Designing a nanobody against a DUF1330 domain-containing protein

The target is a DUF1330 domain-containing protein from Bacteroidota, or possibly one domain of it: MAITLMVSIKVEDFAKWKAAFDAAASMREKMGIKILGIFQEVVDERSVSLISEYPSLEVAKAILASPEWEAAQQKAGVIGGFQVTYFNKVQ

The starting nanobody, numbered sequentially rather than by an antibody scheme: QVQLAESGGGLVQPGGSLRLSCSASGGTVRLFNMGWYRQAPGKQRELVASILLVGDGKTNYADSVKGRFTISRDNVEKRVYLEMNNLKPEDTAVYYCNAVALFSEYWGQGTQVTVSS

Every structure and every effect on binding described here is a computed estimate, plausible perhaps, but never measured.

1. What happens when the binder takes V54N in CDR2? The result is a large predicted loss, and the starting sequence remains the parent. Val54 rests against the target's helical residues Glu58 and Val59, whereas the mutant has no reliable placement on the target. Asparagine is close to valine in size but polar, so it may be a poor neighbor for the target's valine.

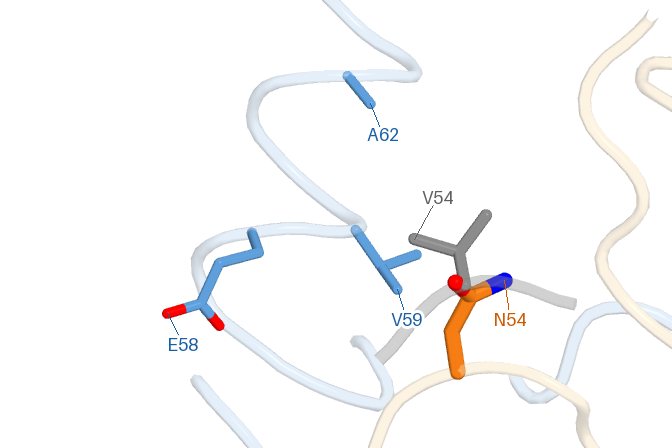
V54N beside target Glu58, Val59 and Ala62, with the old side chain in gray, the new one in orange and target residues in blue. Each close-up shows one of several predicted models, with close polar atoms joined by dashes; the text goes by what most predictions agree on, which may be fewer bonds.

2. How does the binder respond to V29Y, L52M and E105F, one in each CDR? This mutant ranks far worse, and its binding mode becomes uncertain. In the parent sequence, Val29 grazes target Glu68, Leu52 lies against target Met31 and Pro55, and Glu105 touches target Met27 while forming a salt bridge with target Lys30. Phenylalanine cannot form that bridge, but any of the substitutions could be responsible.

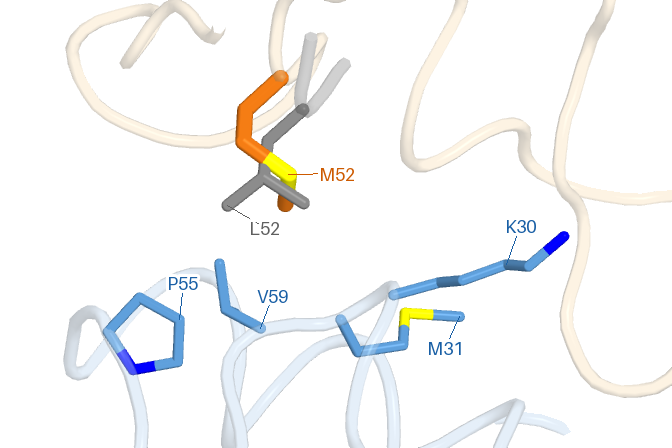
L52M with target Lys30, Met31, Pro55 and Val59.

3. And what about E105L alone, in CDR3? It underperforms badly in silico, with no dependable pose. Leucine could in principle keep the contact with target Met27, but it has no charge to offer target Lys30. The salt bridge therefore seems to be the valuable part of Glu105.

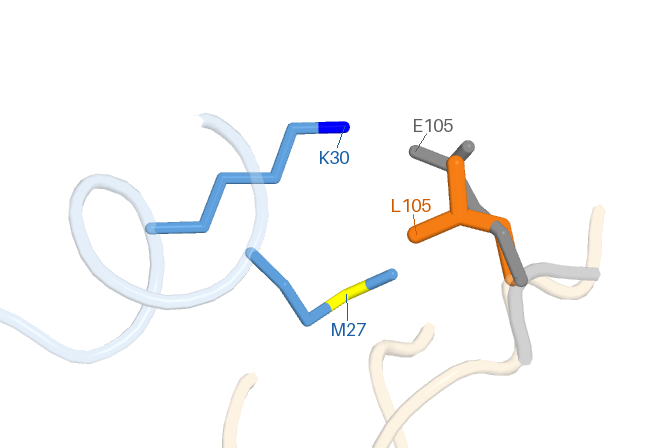
E105L next to target Met27 and Lys30.

4. Back in CDR2, what does V54M do? The mutant is predicted to bind much more weakly and cannot be placed with confidence. Methionine is hydrophobic, like valine, so polarity alone cannot explain both results at this position. Asparagine and methionine each reach farther than valine, which suggests that room beside target Glu58 and Val59 is limited.

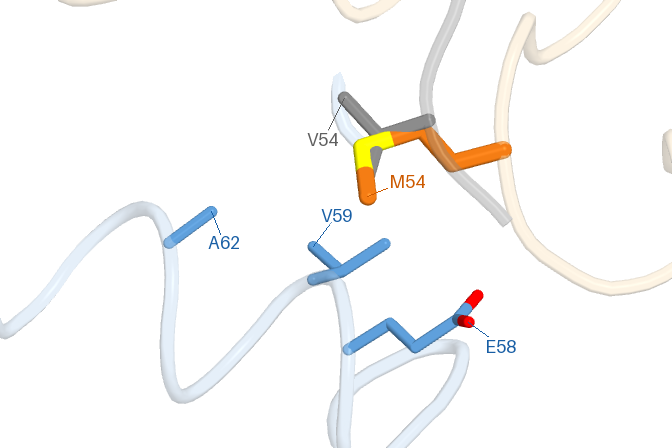
V54M near target Glu58, Val59 and Ala62.

5. How does F103R fare in CDR3? It ranks worse than the parent sequence. The ring of Phe103 lies on target Glu68 and Ala72, while the arginine mutant settles into no clear pose. A positive charge near a glutamate looks attractive on paper, but this helical surface apparently prefers a flat, nonpolar side chain.

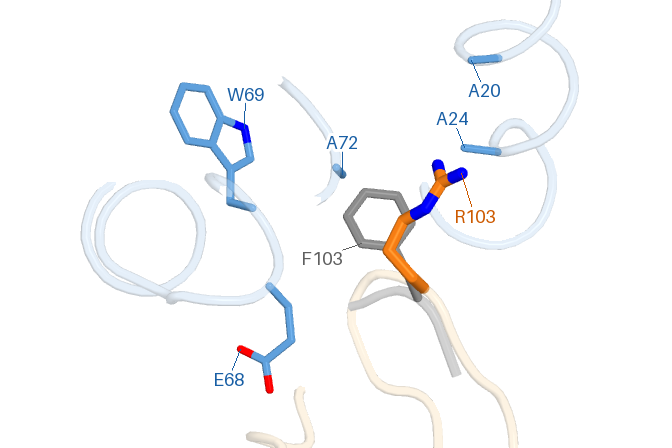
F103R among target Ala20, Ala24, Glu68, Trp69 and Ala72.

6. What comes of N33Y in CDR1? It brings a predicted gain, and the mutant becomes the parent sequence. Asn33 hydrogen-bonds to the backbone of target Lys30, whereas Tyr33 packs against that residue. The binder's Asn98 also gains a hydrogen bond to Lys30, while its Val54 loses touch with target Glu58. Lysine has a long hydrocarbon stem, and an aromatic ring may steady it for polar partners nearby.

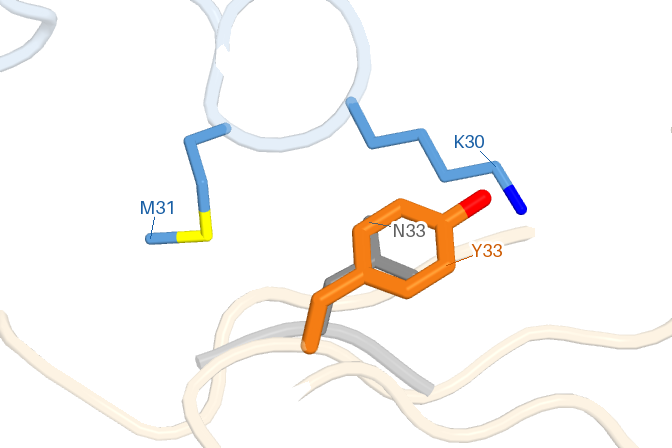
N33Y beside target Lys30 and Met31.

7. Does L102V in CDR3 make a difference? It ranks about level with the parent sequence and is not kept. Valine meets target Ile63, Glu68 and Trp69, just as leucine does. Elsewhere, the binder's Val54 regains target Glu58 and its Phe103 loses Glu68. In this background, either branched hydrophobic residue seems adequate.

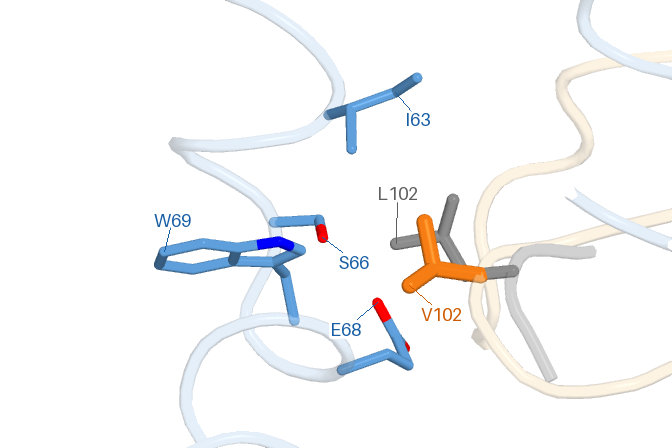
L102V with target Ile63, Ser66, Glu68 and Trp69.

8. What is the effect of F32S, L52A and S104T together? The mutant underperforms by a wide margin in silico, and no trustworthy pose emerges. In the parent sequence, Phe32 covers target Met31, Ala62 and Ile63, Leu52 meets target Met31 and Pro55, and Ser104 only brushes target Met27. Shrinking both large side chains around Met31 probably removes much hydrophobic packing, although no substitution is isolated here.

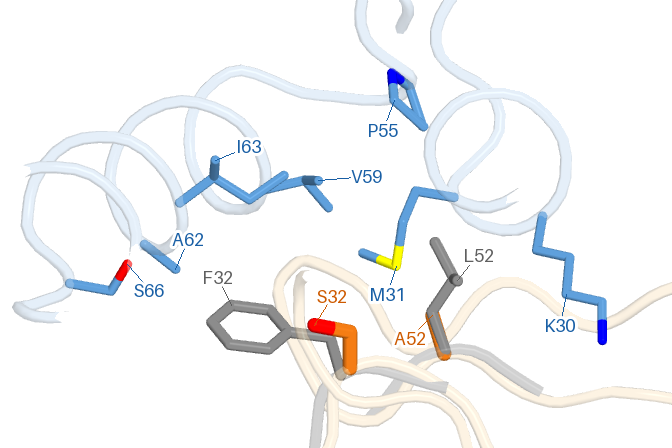
F32S and L52A, laid onto the parent's pose, near target Met31, Pro55, Ala62 and Ile63.

9. Where does the combination of F32Y, V54G and L102V lead? This mutant is predicted to bind far more tightly, and it takes over as the parent sequence. Tyr32 keeps target Met31 and Ile63 but trades Ala62 for Val59. Gly54 hardly reaches Val59, where Val54 pressed on both Val59 and Ala62, and Val102 keeps leucine's partners.

Elsewhere, the binder's Arg30 forms a salt bridge with target Glu58, its Leu52 reaches target Gly32, and its Val100 packs against target Lys30. Removing the side chain at 54 may let the loops settle closer. Since L102V alone changed little, the other substitutions are the likelier cause, but their shares cannot be separated.

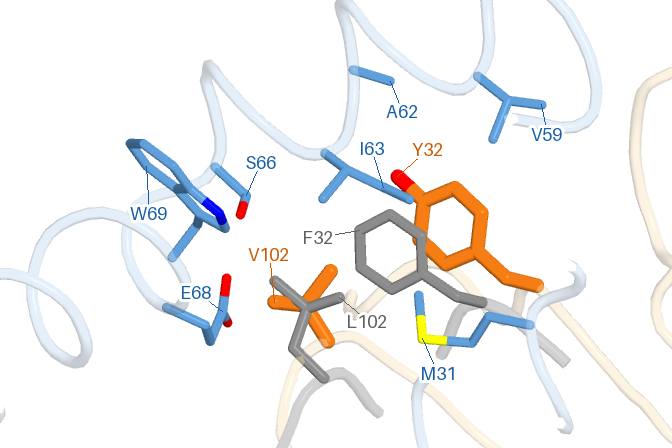
L102V and F32Y with target Met31, Val59, Ile63, Glu68 and Trp69.

10. How do Y32L, V102H and F103M work out as a set? They give a large predicted loss and leave the pose unresolved. In the parent sequence, Tyr32 covers target Met31, Val59 and Ile63, Val102 meets target Ile63, Glu68 and Trp69, and Phe103 lies on target Met27, Trp69 and Ala72. Giving up those rings and putting polar histidine on a mostly hydrophobic patch could each contribute.

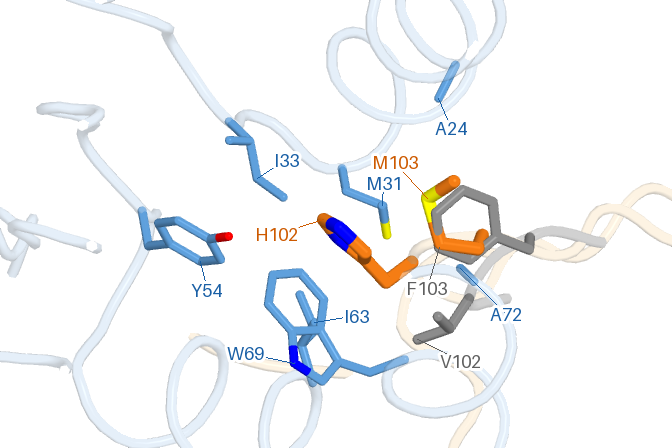
V102H and F103M near target Met31, Ile63, Trp69 and Ala72.

11. What does Y33E do in CDR1? The mutant ranks far worse and finds no convincing position on the target. Glutamate might be expected to pair with target Lys30, but it lacks the ring that Tyr33 lays against that residue. With the binder's Glu105 already serving the lysine, another negative charge may add little and be costly to bury.

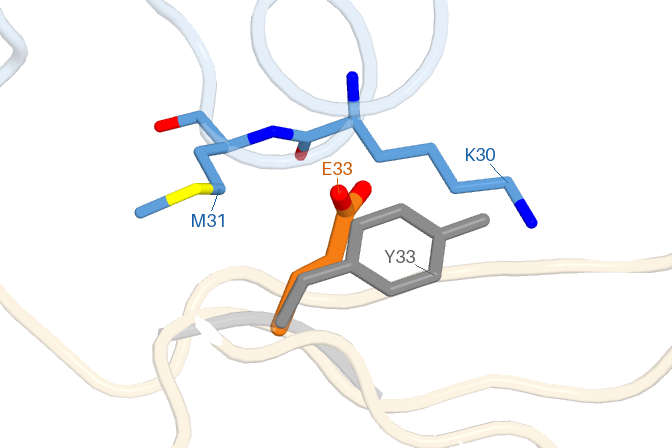
Y33E, laid onto the parent's pose, beside target Lys30 and Met31.

12. Does the binder notice S104Q in CDR3? The prediction is essentially unchanged, so serine stays. Ser104 has no consistent contact with the target, and the longer glutamine merely skims target Met27 and Glu68. This position seems to lie at the rim of the interface.

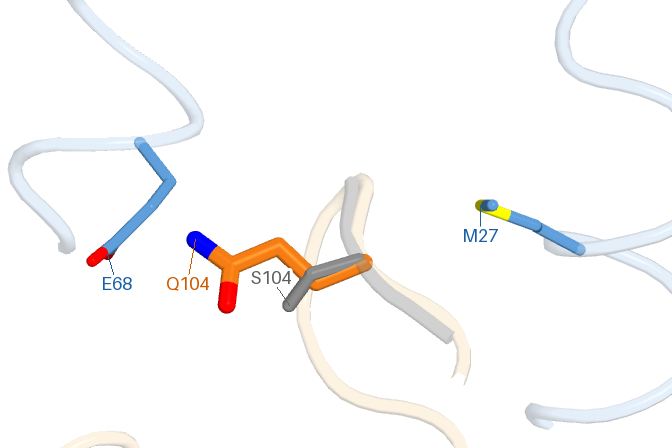
S104Q with target Met27 and Glu68.

13. What about a different ring in CDR1, with Y33W? It is predicted to bind more weakly than the parent sequence. Tryptophan still packs against target Lys30 and even adds a hydrogen bond to its backbone, so the contacts do not explain the loss. The larger ring may simply fit less comfortably.

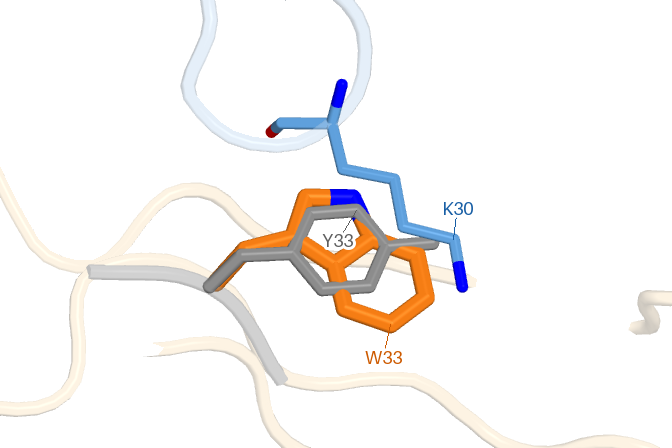
Y33W against target Lys30.

14. And Y33Q, at the same position? This mutant heavily underperforms the parent sequence in silico. Gln33 both packs against target Lys30 and hydrogen-bonds to its backbone, but the binder's Asn98 and framework Tyr37 lose their hydrogen bonds to that lysine. New contacts, from binder Arg30 to target Ala62 and binder Glu105 to target Met27, do not compensate. Tyrosine's value may lie in supporting the whole arrangement around Lys30.

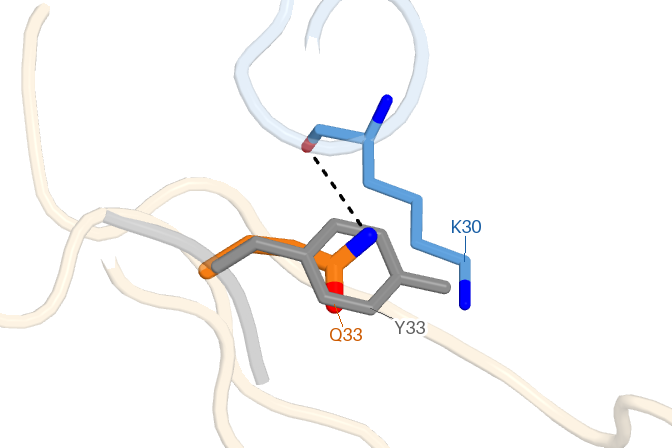
Y33Q against target Lys30.

15. What follows from G54I, F103W and S104G? The predicted loss is large, and the binder shifts on the target. Where Gly54 grazed target Val59, Ile54 meets target Met31 and Ile63. Trp103 keeps target Ala72 but swaps Met27 and Trp69 for Ala20 and Ala24, and position 104 still has no lasting contact.

The binder's Tyr32 gains a hydrogen bond to target Ser66 but leaves Val59, its Leu52 leaves target Gly32, and the salt bridge from its Arg30 to target Glu58 breaks. Extra bulk at 54, 103 or both plausibly pushes the binder out of register.

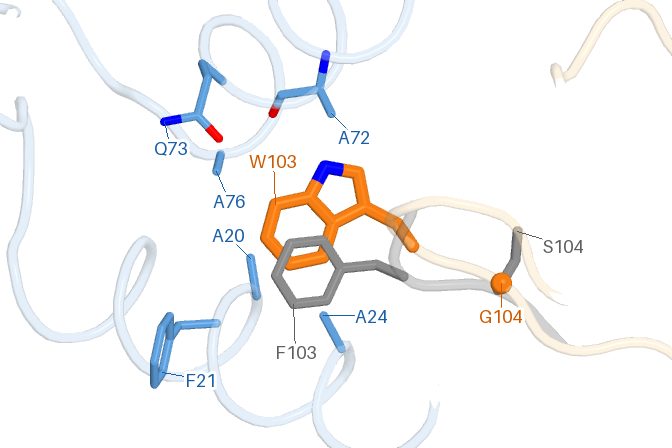
F103W and S104G, with the old binder laid onto the new pose, near target Ala20, Phe21, Ala24 and Ala72.

16. What happens if V102L returns the original residue to CDR3? The mutant outperforms the parent sequence in silico and replaces it. Leucine keeps valine's contacts with target Ile63, Glu68 and Trp69 and extends to target Met27 and Met31, although the binder's Phe103 loses Trp69. The longer side chain probably fills this patch more completely. These residues ranked alike in mutant 7, so the effect of a substitution can depend on its background.

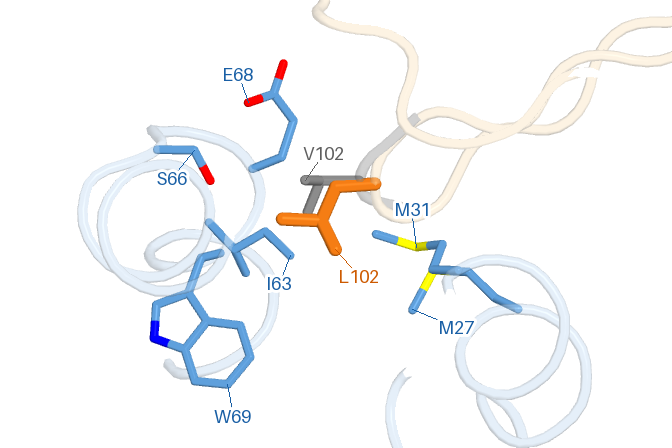
V102L among target Met27, Met31, Ile63, Glu68 and Trp69.

17. How does R30M in CDR1 compare? It is predicted to bind far more weakly. The binder's Arg30 forms a salt bridge with target Glu58, whereas Met30 only rests on target Ala62. Both side chains are long and flexible, so the charge pair is probably what matters.

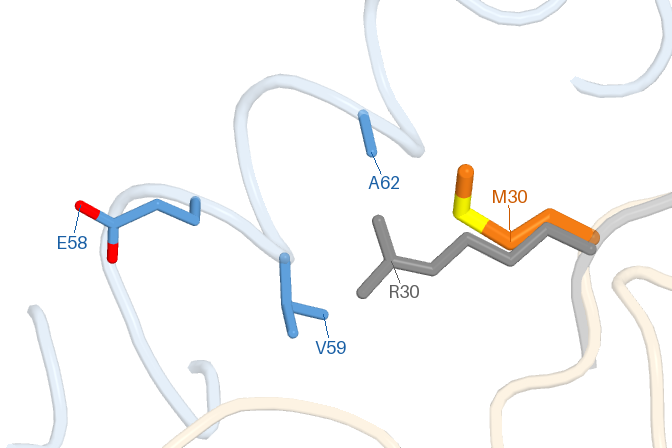
R30M near target Glu58, Val59 and Ala62.

18. What do N98A, V100M and L102R do together in CDR3? The mutant ranks far worse, with no well-defined pose. Alanine cannot make Asn98's hydrogen bond to target Lys30, methionine may crowd the spot where Val100 meets target Lys30 and Met31, and arginine brings a charge to Leu102's largely hydrophobic site. Any of these could account for the result.

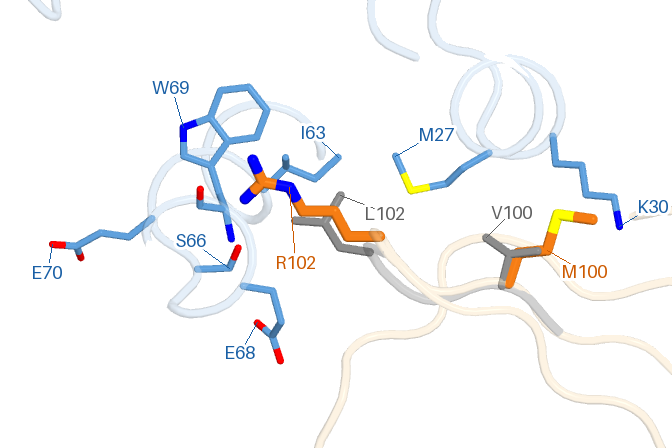
L102R and V100M, laid onto the parent's pose, near target Met27, Lys30, Ile63, Glu68 and Trp69.

The best design overall is mutant 16, which carries F32Y, N33Y and V54G, has a confidently modelled interface, and is predicted to bind far more tightly than the starting nanobody: QVQLAESGGGLVQPGGSLRLSCSASGGTVRLYYMGWYRQAPGKQRELVASILLGGDGKTNYADSVKGRFTISRDNVEKRVYLEMNNLKPEDTAVYYCNAVALFSEYWGQGTQVTVSS

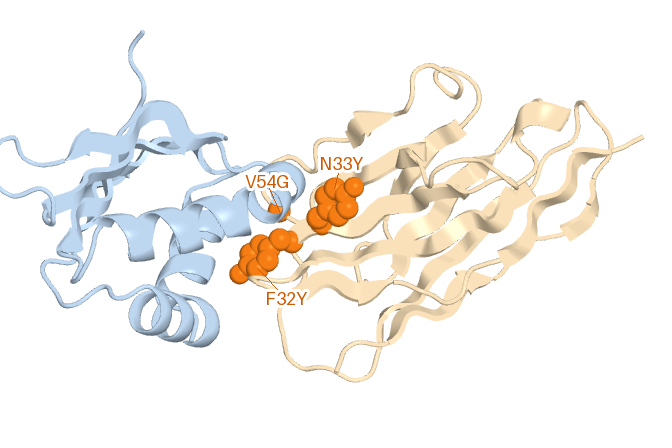
The final complex, with the target in pale blue, the binder in pale orange and the side chains that differ from the start as orange spheres.

What, then, does this target want from a binder? The predictions favor surrounding target Lys30 with a negative charge from Glu105, hydrogen bonds from Tyr37 and Asn98, and packing from Tyr33 and Val100. They also favor a positive charge at binder position 30, opposite target Glu58. The target's hydrophobic surface is best covered in these models by Tyr32 on Met31, Val59 and Ile63, by Leu52 on Met31, Gly32 and Pro55, by Leu102 on Met27, Met31, Ile63 and Trp69, and by Phe103 on Met27, Glu68 and Ala72. Binder position 54 appears to do best when small, while 104 tolerates serine or glutamine.

The predictions argue against removing either salt bridge, lengthening the side chain at 54, putting arginine at 103, or exchanging Tyr33 for glutamate, glutamine or tryptophan. With less certainty, because those substitutions come in groups, they also discourage shrinking 32 and 52 or placing a polar or charged residue at 102.